The binder covers a surface made mostly of loops, with parts of two strands, on a carboxypeptidase regulatory-like domain-containing protein from Alienimonas californiensis. The binder is an 81-residue minibinder that meets this surface with two helices.

Target sequence: MSRPAILPGLLFLATALPSAGCGPHSDAPELGEVTGVVTKNGSPAPNTRLEFQPDAGRPSVGRTDAEGRYTLQYTANAAGAKIGPHRVRLIQEFPSANAAADDEGEPRATPTAPPVTVPAPVTVEAGENTLNFNLDELSS

Starting design: PLSFDDLSEEEIEEFFDYLWDELRKRAAAAAAAGGAARAYIRSIMRSIPEAVLSGDYRLLRMPPELLQRAIRRFLERRRRR

Here is the predicted structure of the unmutated complex.
């Protein structure tokens, strides 16, 4: 037999939240800009992906250039990372110059070294953040 | 069937955060079941920043039936606020 829906009779109610003082309860997070340099044994560490994992939600991501410099991106249209604490991982990549051309015609996942985790949380503040990492100090 | 075309830009941003957190929990739970399941889940997770940063949501490497279910669950949890 079908069961009738229990009607708790709950009337609700759009709840107006007083915290709307800073504007709408928009889901766009406040971001801090993040740049920096990654080094290994005193030299730039290129081809290193950085993941800044916030407490909730997806990470901001960057990749070092030939001079070991990176900038984090959160979306296609927004650079930076959410303000607050992050767990940071660095992943050295070994890109194949022609992975899509490797006889099989399908791209392959880029090989990586095991991730290196920064042991302490890193805090992103409003405005500009310069955060440098030395892979030798972060050995697993 | 539900797809990204049924979501606003704001909902898409919230959905990817929701999906990331759900997959992270499943990867952690799968660690005891064997490395292949965890690796599969993490491969989907790695495609999330690729999709978000490019704005091309076809880069999300998630089977369509699973994606449709995830979107439905997301919308149900979101509820009318």

All structures and effects on binding here are computed judgements, not measurements. Each mutant is built on and compared with the working design, the best so far, and every edit is to the binder.

## Mutant 1

What verdict would you give E22M for binding the target?

Result: Unfavourable; predicted binding goes down. Position 22, in helix 1, makes no steady target contact as glutamate or methionine, so the contacts do not explain the loss. The starting design stays.

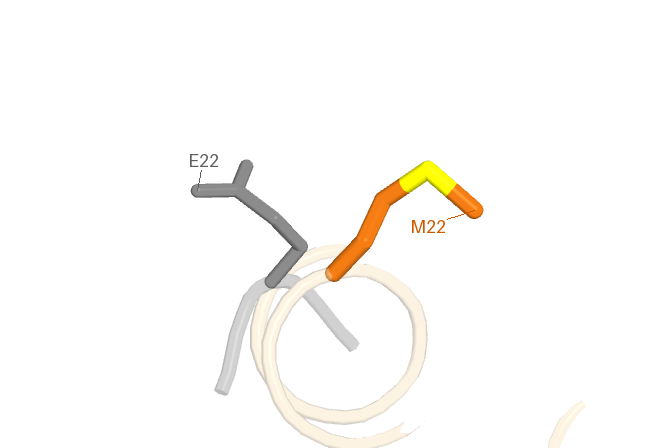
E22M, with no target residue near enough to draw; close-ups show the old side chain in gray, the new in orange and target residues in blue. Dashes in these pictures mark polar contacts in a single prediction; the text follows the consensus of the predictions, so the two can differ.

## Mutant 2

How do E22M and P49M together alter the way the binder recognises the target?

Result: Predicted recognition improves. M22 still makes no steady contact. In helix 2, P49 lies against target V61, whereas the longer, flexible M49 reaches target R58 and P59. Since E22M alone fares worse, the gain probably comes from this new nonpolar packing. Both edits enter the working design.

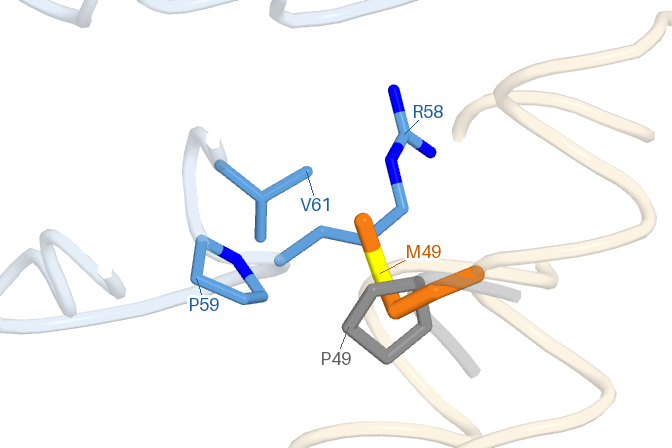
P49M with target R58, P59 and V61.

## Mutant 3

What's the likely effect of R26M?

Result: Likely a large loss in binding. The mutant cannot be placed reliably on the target. Binder R26, in helix 1, has no steady target contact to lose, so the cause is unclear. The edit is dropped.

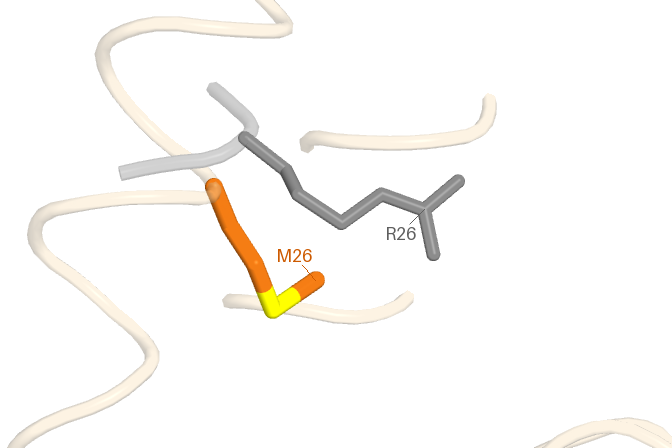
R26M laid onto the working design's pose, with no target residue near enough to draw.

## Mutant 4

After D17G and L53I, does the binder bind the target more or less avidly?

Result: Much less avidly, by prediction. In helix 1, D17 forms salt bridges with target R58 and K82, hydrogen-bonds to the R58 backbone and rests against G57. Glycine only grazes G57, and binder E13 also loses its backbone hydrogen bond with R58.

In helix 2, L53 touches target V61, Q73 and T75, but isoleucine keeps only Q73. Either edit could be costly, and neither is kept.

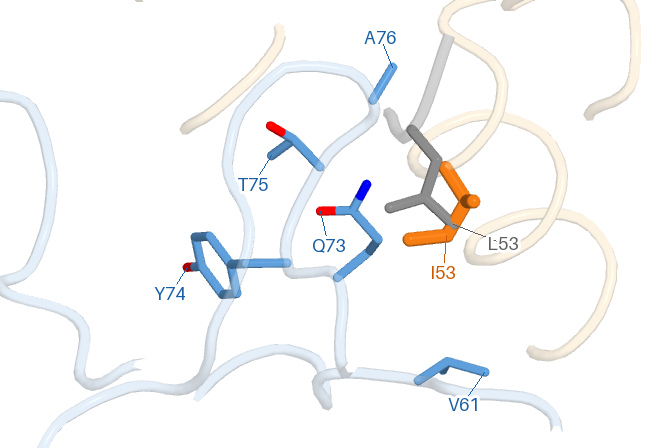
L53I with target V61, Q73, Y74, T75 and A76.

## Mutant 5

Is the effect of R24I with A39R on affinity positive, negative, or null?

Result: Negative, as computed. R24, in helix 1, lies along target Q53 and hydrogen-bonds to the D55 backbone; isoleucine, short and nonpolar, does neither. Position 39, in helix 2, has no steady contact before or after. The binder moves, parting its M49 from target R58 and its L53 from target T75. Losing R24 is a plausible but unisolated cause. Both edits are dropped.

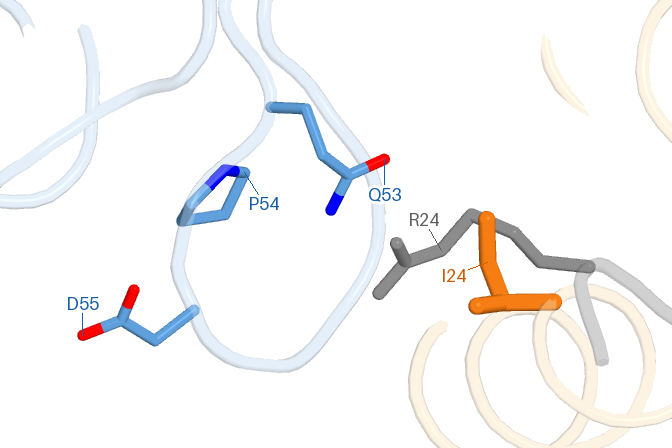
R24I with target Q53, P54 and D55.

## Mutant 6

Predict the outcome of E13W on complex formation with the target.

Result: Complex formation is predicted to be strongly disfavoured. E13, in helix 1, holds target R58 through a salt bridge and a backbone hydrogen bond. Uncharged tryptophan merely brushes target R58 and T75. Binder D17 gains a hydrogen bond to target Y74, apparently too little to compensate. E13 stays.

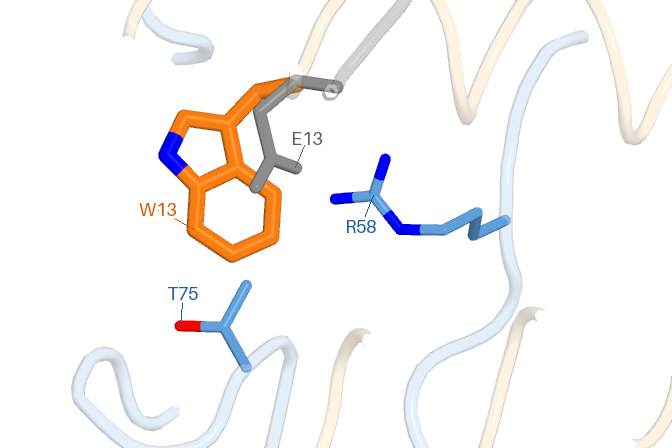
E13W with target R58 and T75.

## Mutant 7

What verdict would you give R38A with R42E for binding the target?

Result: Neutral; predicted binding is about flat. Both sit in helix 2. Position 38 has no steady contact either way, and R42E removes a positive charge near target R89 without adding a contact. Binder M49 gains target V61, while binder D17 loses its salt bridge to target K82. These changes may offset each other. The working design is unchanged.

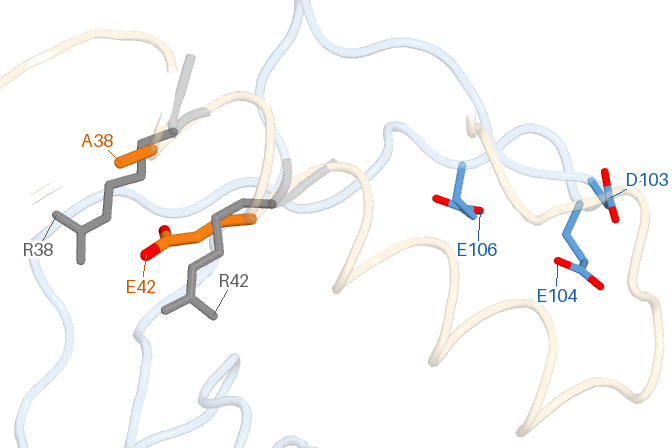
R42E and R38A with target D103, E104 and E106.

## Mutant 8

How does L53F alter the way the binder recognises the target?

Result: Modelled recognition worsens. Phenylalanine touches the same target residues as leucine, V61, Q73 and T75, but the binder settles differently. Its F16 now meets target R58, and its D17 hydrogen-bonds to target Y74. Despite these additions, the ring may be too bulky to preserve the fit. L53 stays.

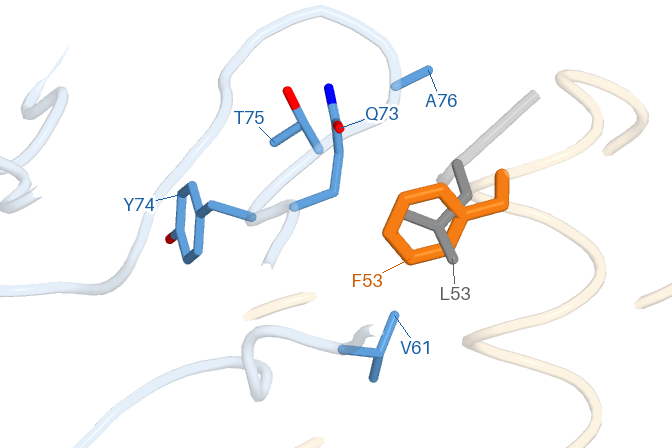
L53F with target V61, Q73, Y74, T75 and A76.

## Mutant 9

What's the likely effect of E10D?

Result: Likely a loss in binding. E10, in helix 1, already sits near the like charge of target D27. Aspartate keeps that charge and comes into direct contact with D27, which may sharpen the repulsion. E10 stays.

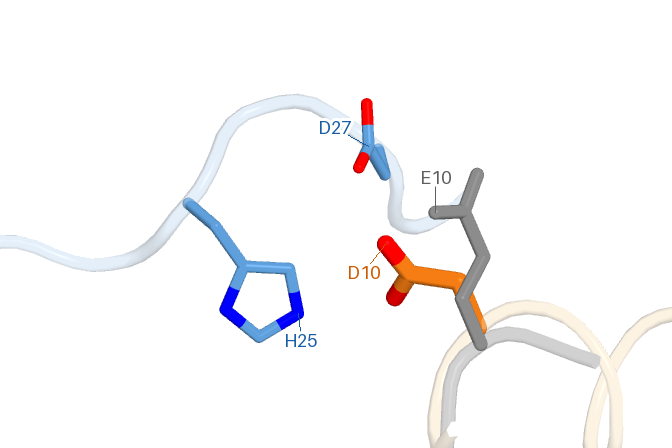
E10D with target H25 and D27.

## Mutant 10

After R24Y, does the binder bind the target more or less avidly?

Result: Less avidly, the prediction suggests. Tyrosine preserves the contact with target Q53 but loses the hydrogen bond to the target D55 backbone, and the binder repositions. Packing alone seems insufficient here; arginine also offers hydrogen-bond donors on a long, flexible arm. R24 stays.

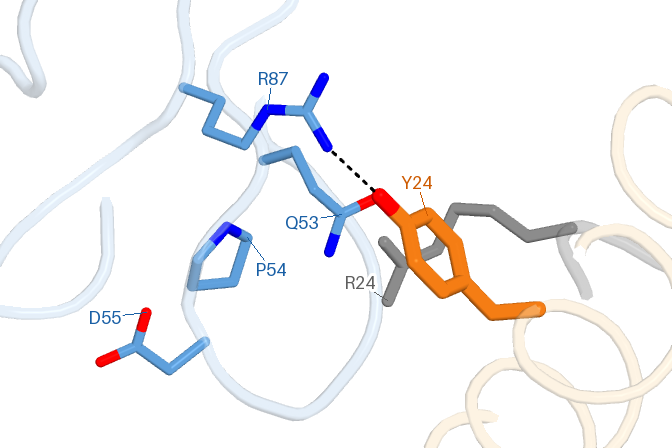
R24Y with target Q53, P54, D55 and R87.

## Mutant 11

Is the effect of D17W on affinity positive, negative, or null?

Result: Strongly negative, by prediction. No dependable bound arrangement emerges, so tryptophan's contacts are unknown. A large neutral ring presumably cannot replace the small carboxylate that pairs with target R58 and K82. D17 stays.

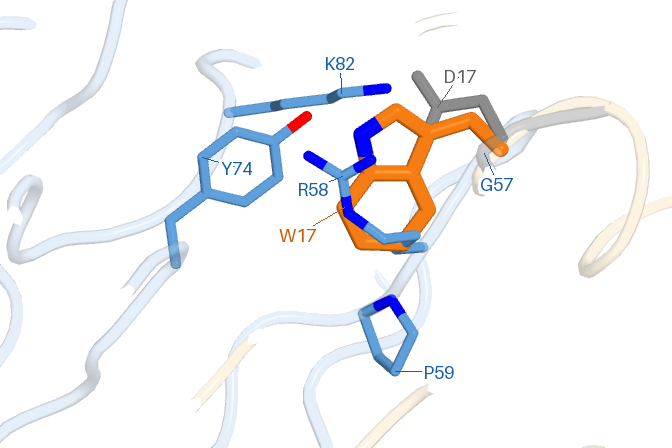
D17W laid onto the working design's pose, with target G57, R58, P59, Y74 and K82.

## Mutant 12

Predict the outcome of D17E on complex formation with the target.

Result: Complex formation is predicted to be strongly disfavoured. Glutamate keeps target G57 and the K82 salt bridge, but loses both the salt bridge and the backbone hydrogen bond with R58. The binder shifts: its E13 loses the salt bridge to target R58, its W20 leaves target G57 and its D21 leaves target A56.

New contacts with target T75 and E51 do not make up for this, and binder E14 nears the like charge of target D27. Length evidently matters as well as charge. D17 stays.

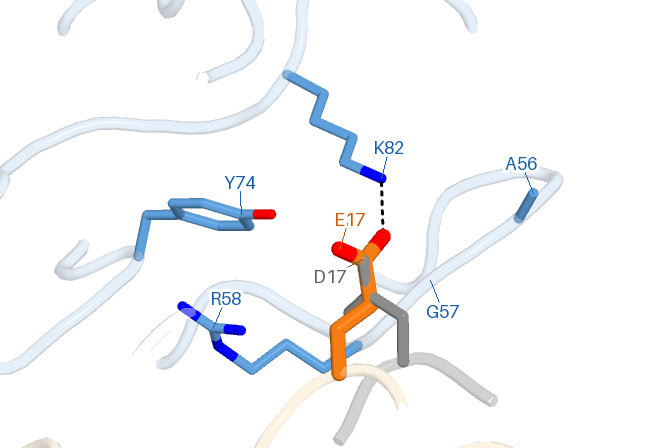
D17E with target A56, G57, R58, Y74 and K82.

## Mutant 13

What verdict would you give R24D with R42K for binding the target?

Result: Very unfavourable; computed binding falls sharply. D24 loses arginine's contacts with target Q53 and D55, while K42 is no longer close to target R89 and makes no steady contact. The binder moves, breaking its E13 salt bridge and its D17 hydrogen bond to target R58, though other contacts form with R58, Y74 and T75. The loss fits the other replacements of R24, but the edits are not separated. Neither is kept.

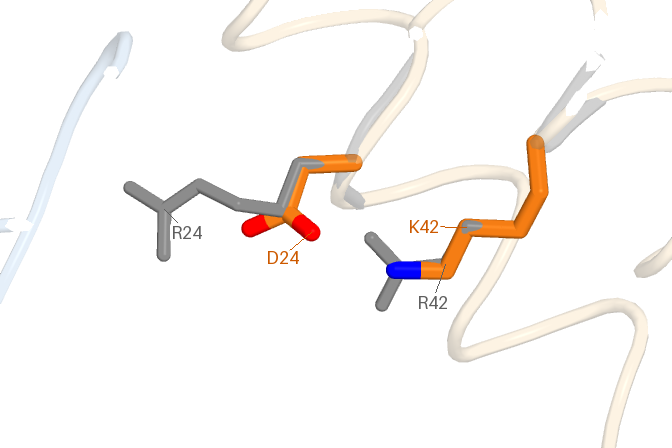
R24D and R42K, with the old binder laid onto the new pose and no target residue near enough to draw.

## Mutant 14

How does V52G alter the way the binder recognises the target?

Result: Predicted recognition improves. V52, in helix 2, rests against target R58 and T75 and forms a backbone-to-backbone hydrogen bond with A76. Glycine gives up the packing but keeps that bond. Binder F16 and I48 now meet target R58, and binder D17 hydrogen-bonds to target Y74. Removing the side chain may let its neighbours fit more closely. V52G joins the working design.

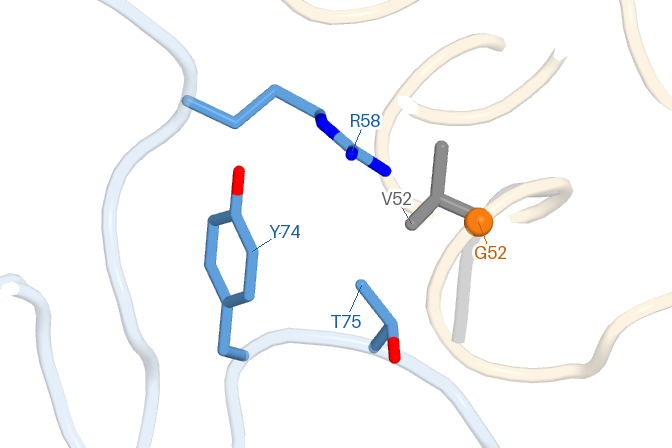
V52G with target R58, Y74 and T75.

## Mutant 15

What's the likely effect of D21E?

Result: Likely a large loss in binding. D21, in helix 1, touches target A56 and hydrogen-bonds to the G57 backbone. Glutamate does both and also presses against G57, while binder M49 loses target R58. The extra length may disturb a close fit, though the contacts hardly explain so large a loss. D21 stays.

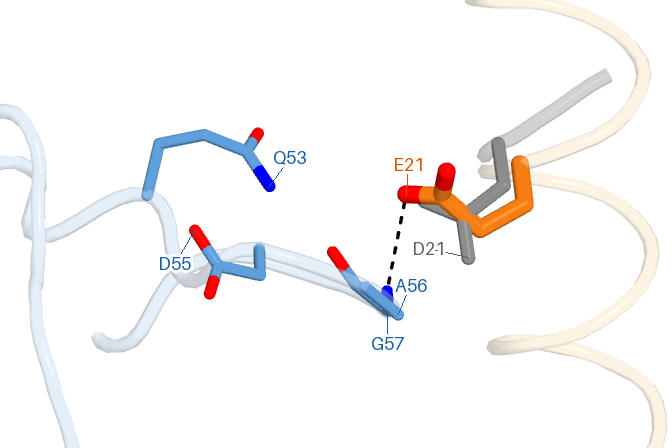
D21E with target Q53, D55, A56 and G57.

## Mutant 16

After I48F, does the binder bind the target more or less avidly?

Result: Much less avidly, as modelled. Position 48, in helix 2, lies against target R58 as either residue. With phenylalanine, however, binder M49 leaves R58 and picks up target E51. The larger ring may crowd its neighbour out. I48 stays.

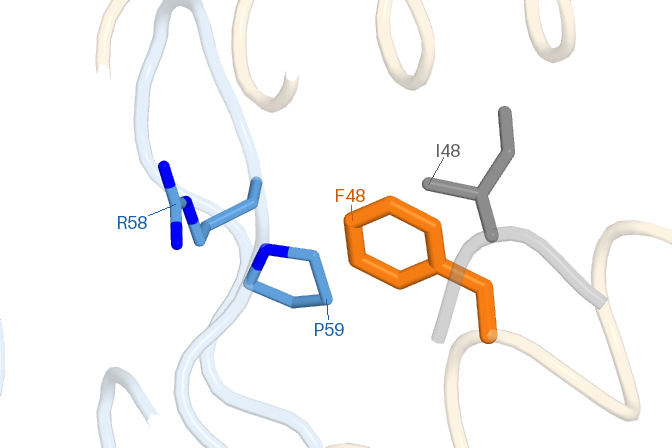
I48F with target R58 and P59.

## Mutant 17

Is the effect of E13W with S43K on affinity positive, negative, or null?

Result: Strongly negative, as computed. W13 gives up glutamate's bonds with target R58 and lies against target D27, A28 and P29. In helix 2, K43 forms a salt bridge with target E106, where serine has no steady contact. Binder I48 and M49 both lose R58, and binder W20 loses its hydrogen bond to the target G57 backbone. E13W also fares badly alone, so the new salt bridge apparently cannot rescue it. Both edits are dropped.

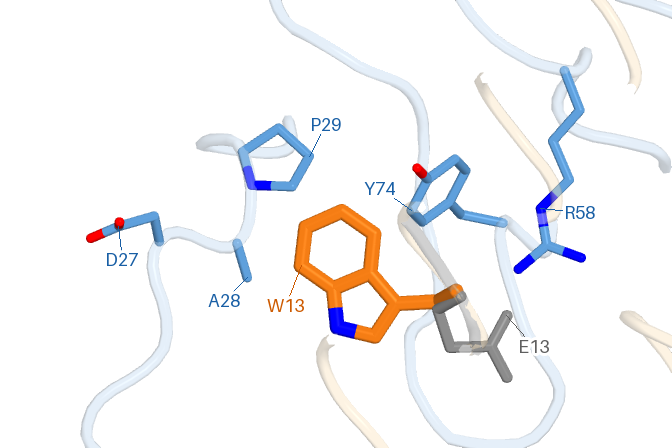
E13W, with the old binder laid onto the new pose, beside target D27, A28, P29, R58 and Y74.

## Mutant 18

Predict the outcome of E13D with G52V on complex formation with the target.

Result: Complex formation is predicted to be strongly disfavoured. D13 keeps both kinds of bond with target R58. The restored V52 touches target V61, Q73 and T75 but lacks the backbone hydrogen bond with A76. The binder changes position, and its I48 and M49 leave R58, despite new contacts with target E51, Q53 and V61. The loss agrees with glycine's earlier advantage, but the shorter acid may contribute too. Neither edit is kept.

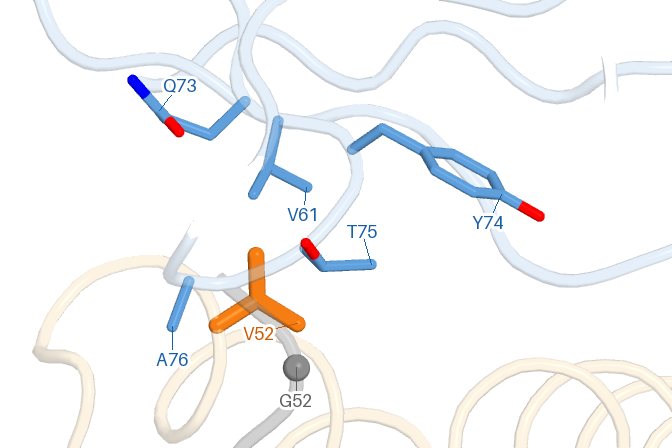
G52V, with the old binder laid onto the new pose, beside target V61, Q73, Y74, T75 and A76.

## The overall best

Mutant 14, carrying E22M, P49M and V52G, is the best design. It is predicted to bind far better than the start, with a confidently modelled interface.

Final design: PLSFDDLSEEEIEEFFDYLWDMLRKRAAAAAAAGGAARAYIRSIMRSIMEAGLSGDYRLLRMPPELLQRAIRRFLERRRRR

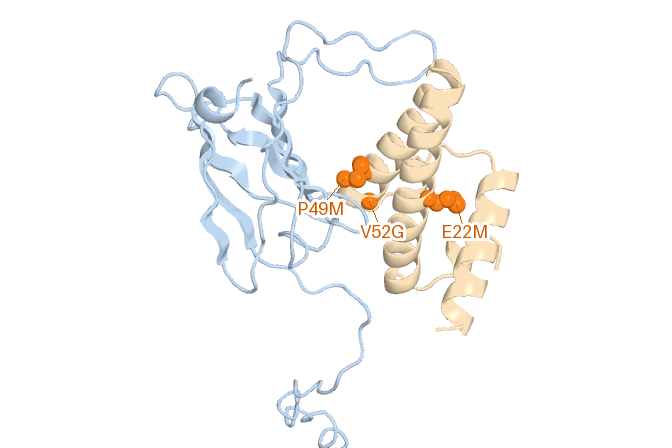
The final complex, with the target pale blue, the binder pale orange and side chains that differ from the start as orange spheres.

## What the target wants

The predictions favour a binder built around the target loop from D55 to P59, especially R58. In helix 1, they favour glutamate at 13 and aspartate at 17 to pair with R58, aspartate at 21 for the target G57 backbone, and arginine at 24 for target Q53 and the D55 backbone. Binder F16 and W20 supply aromatic packing against R58, though neither is varied.

In helix 2, they favour isoleucine at 48 and methionine at 49 against target R58, glycine at 52 with its backbone bonded to target A76, and leucine at 53 against target Q73 and T75.

They disfavour aromatic replacements at binder positions 13, 17, 24, 48 and 53, lengthening D17 or D21, and shortening E10. Keeping a charge or adding a contact does not ensure better predicted binding, and even a residue without steady target contact, such as binder R26, may be costly to replace.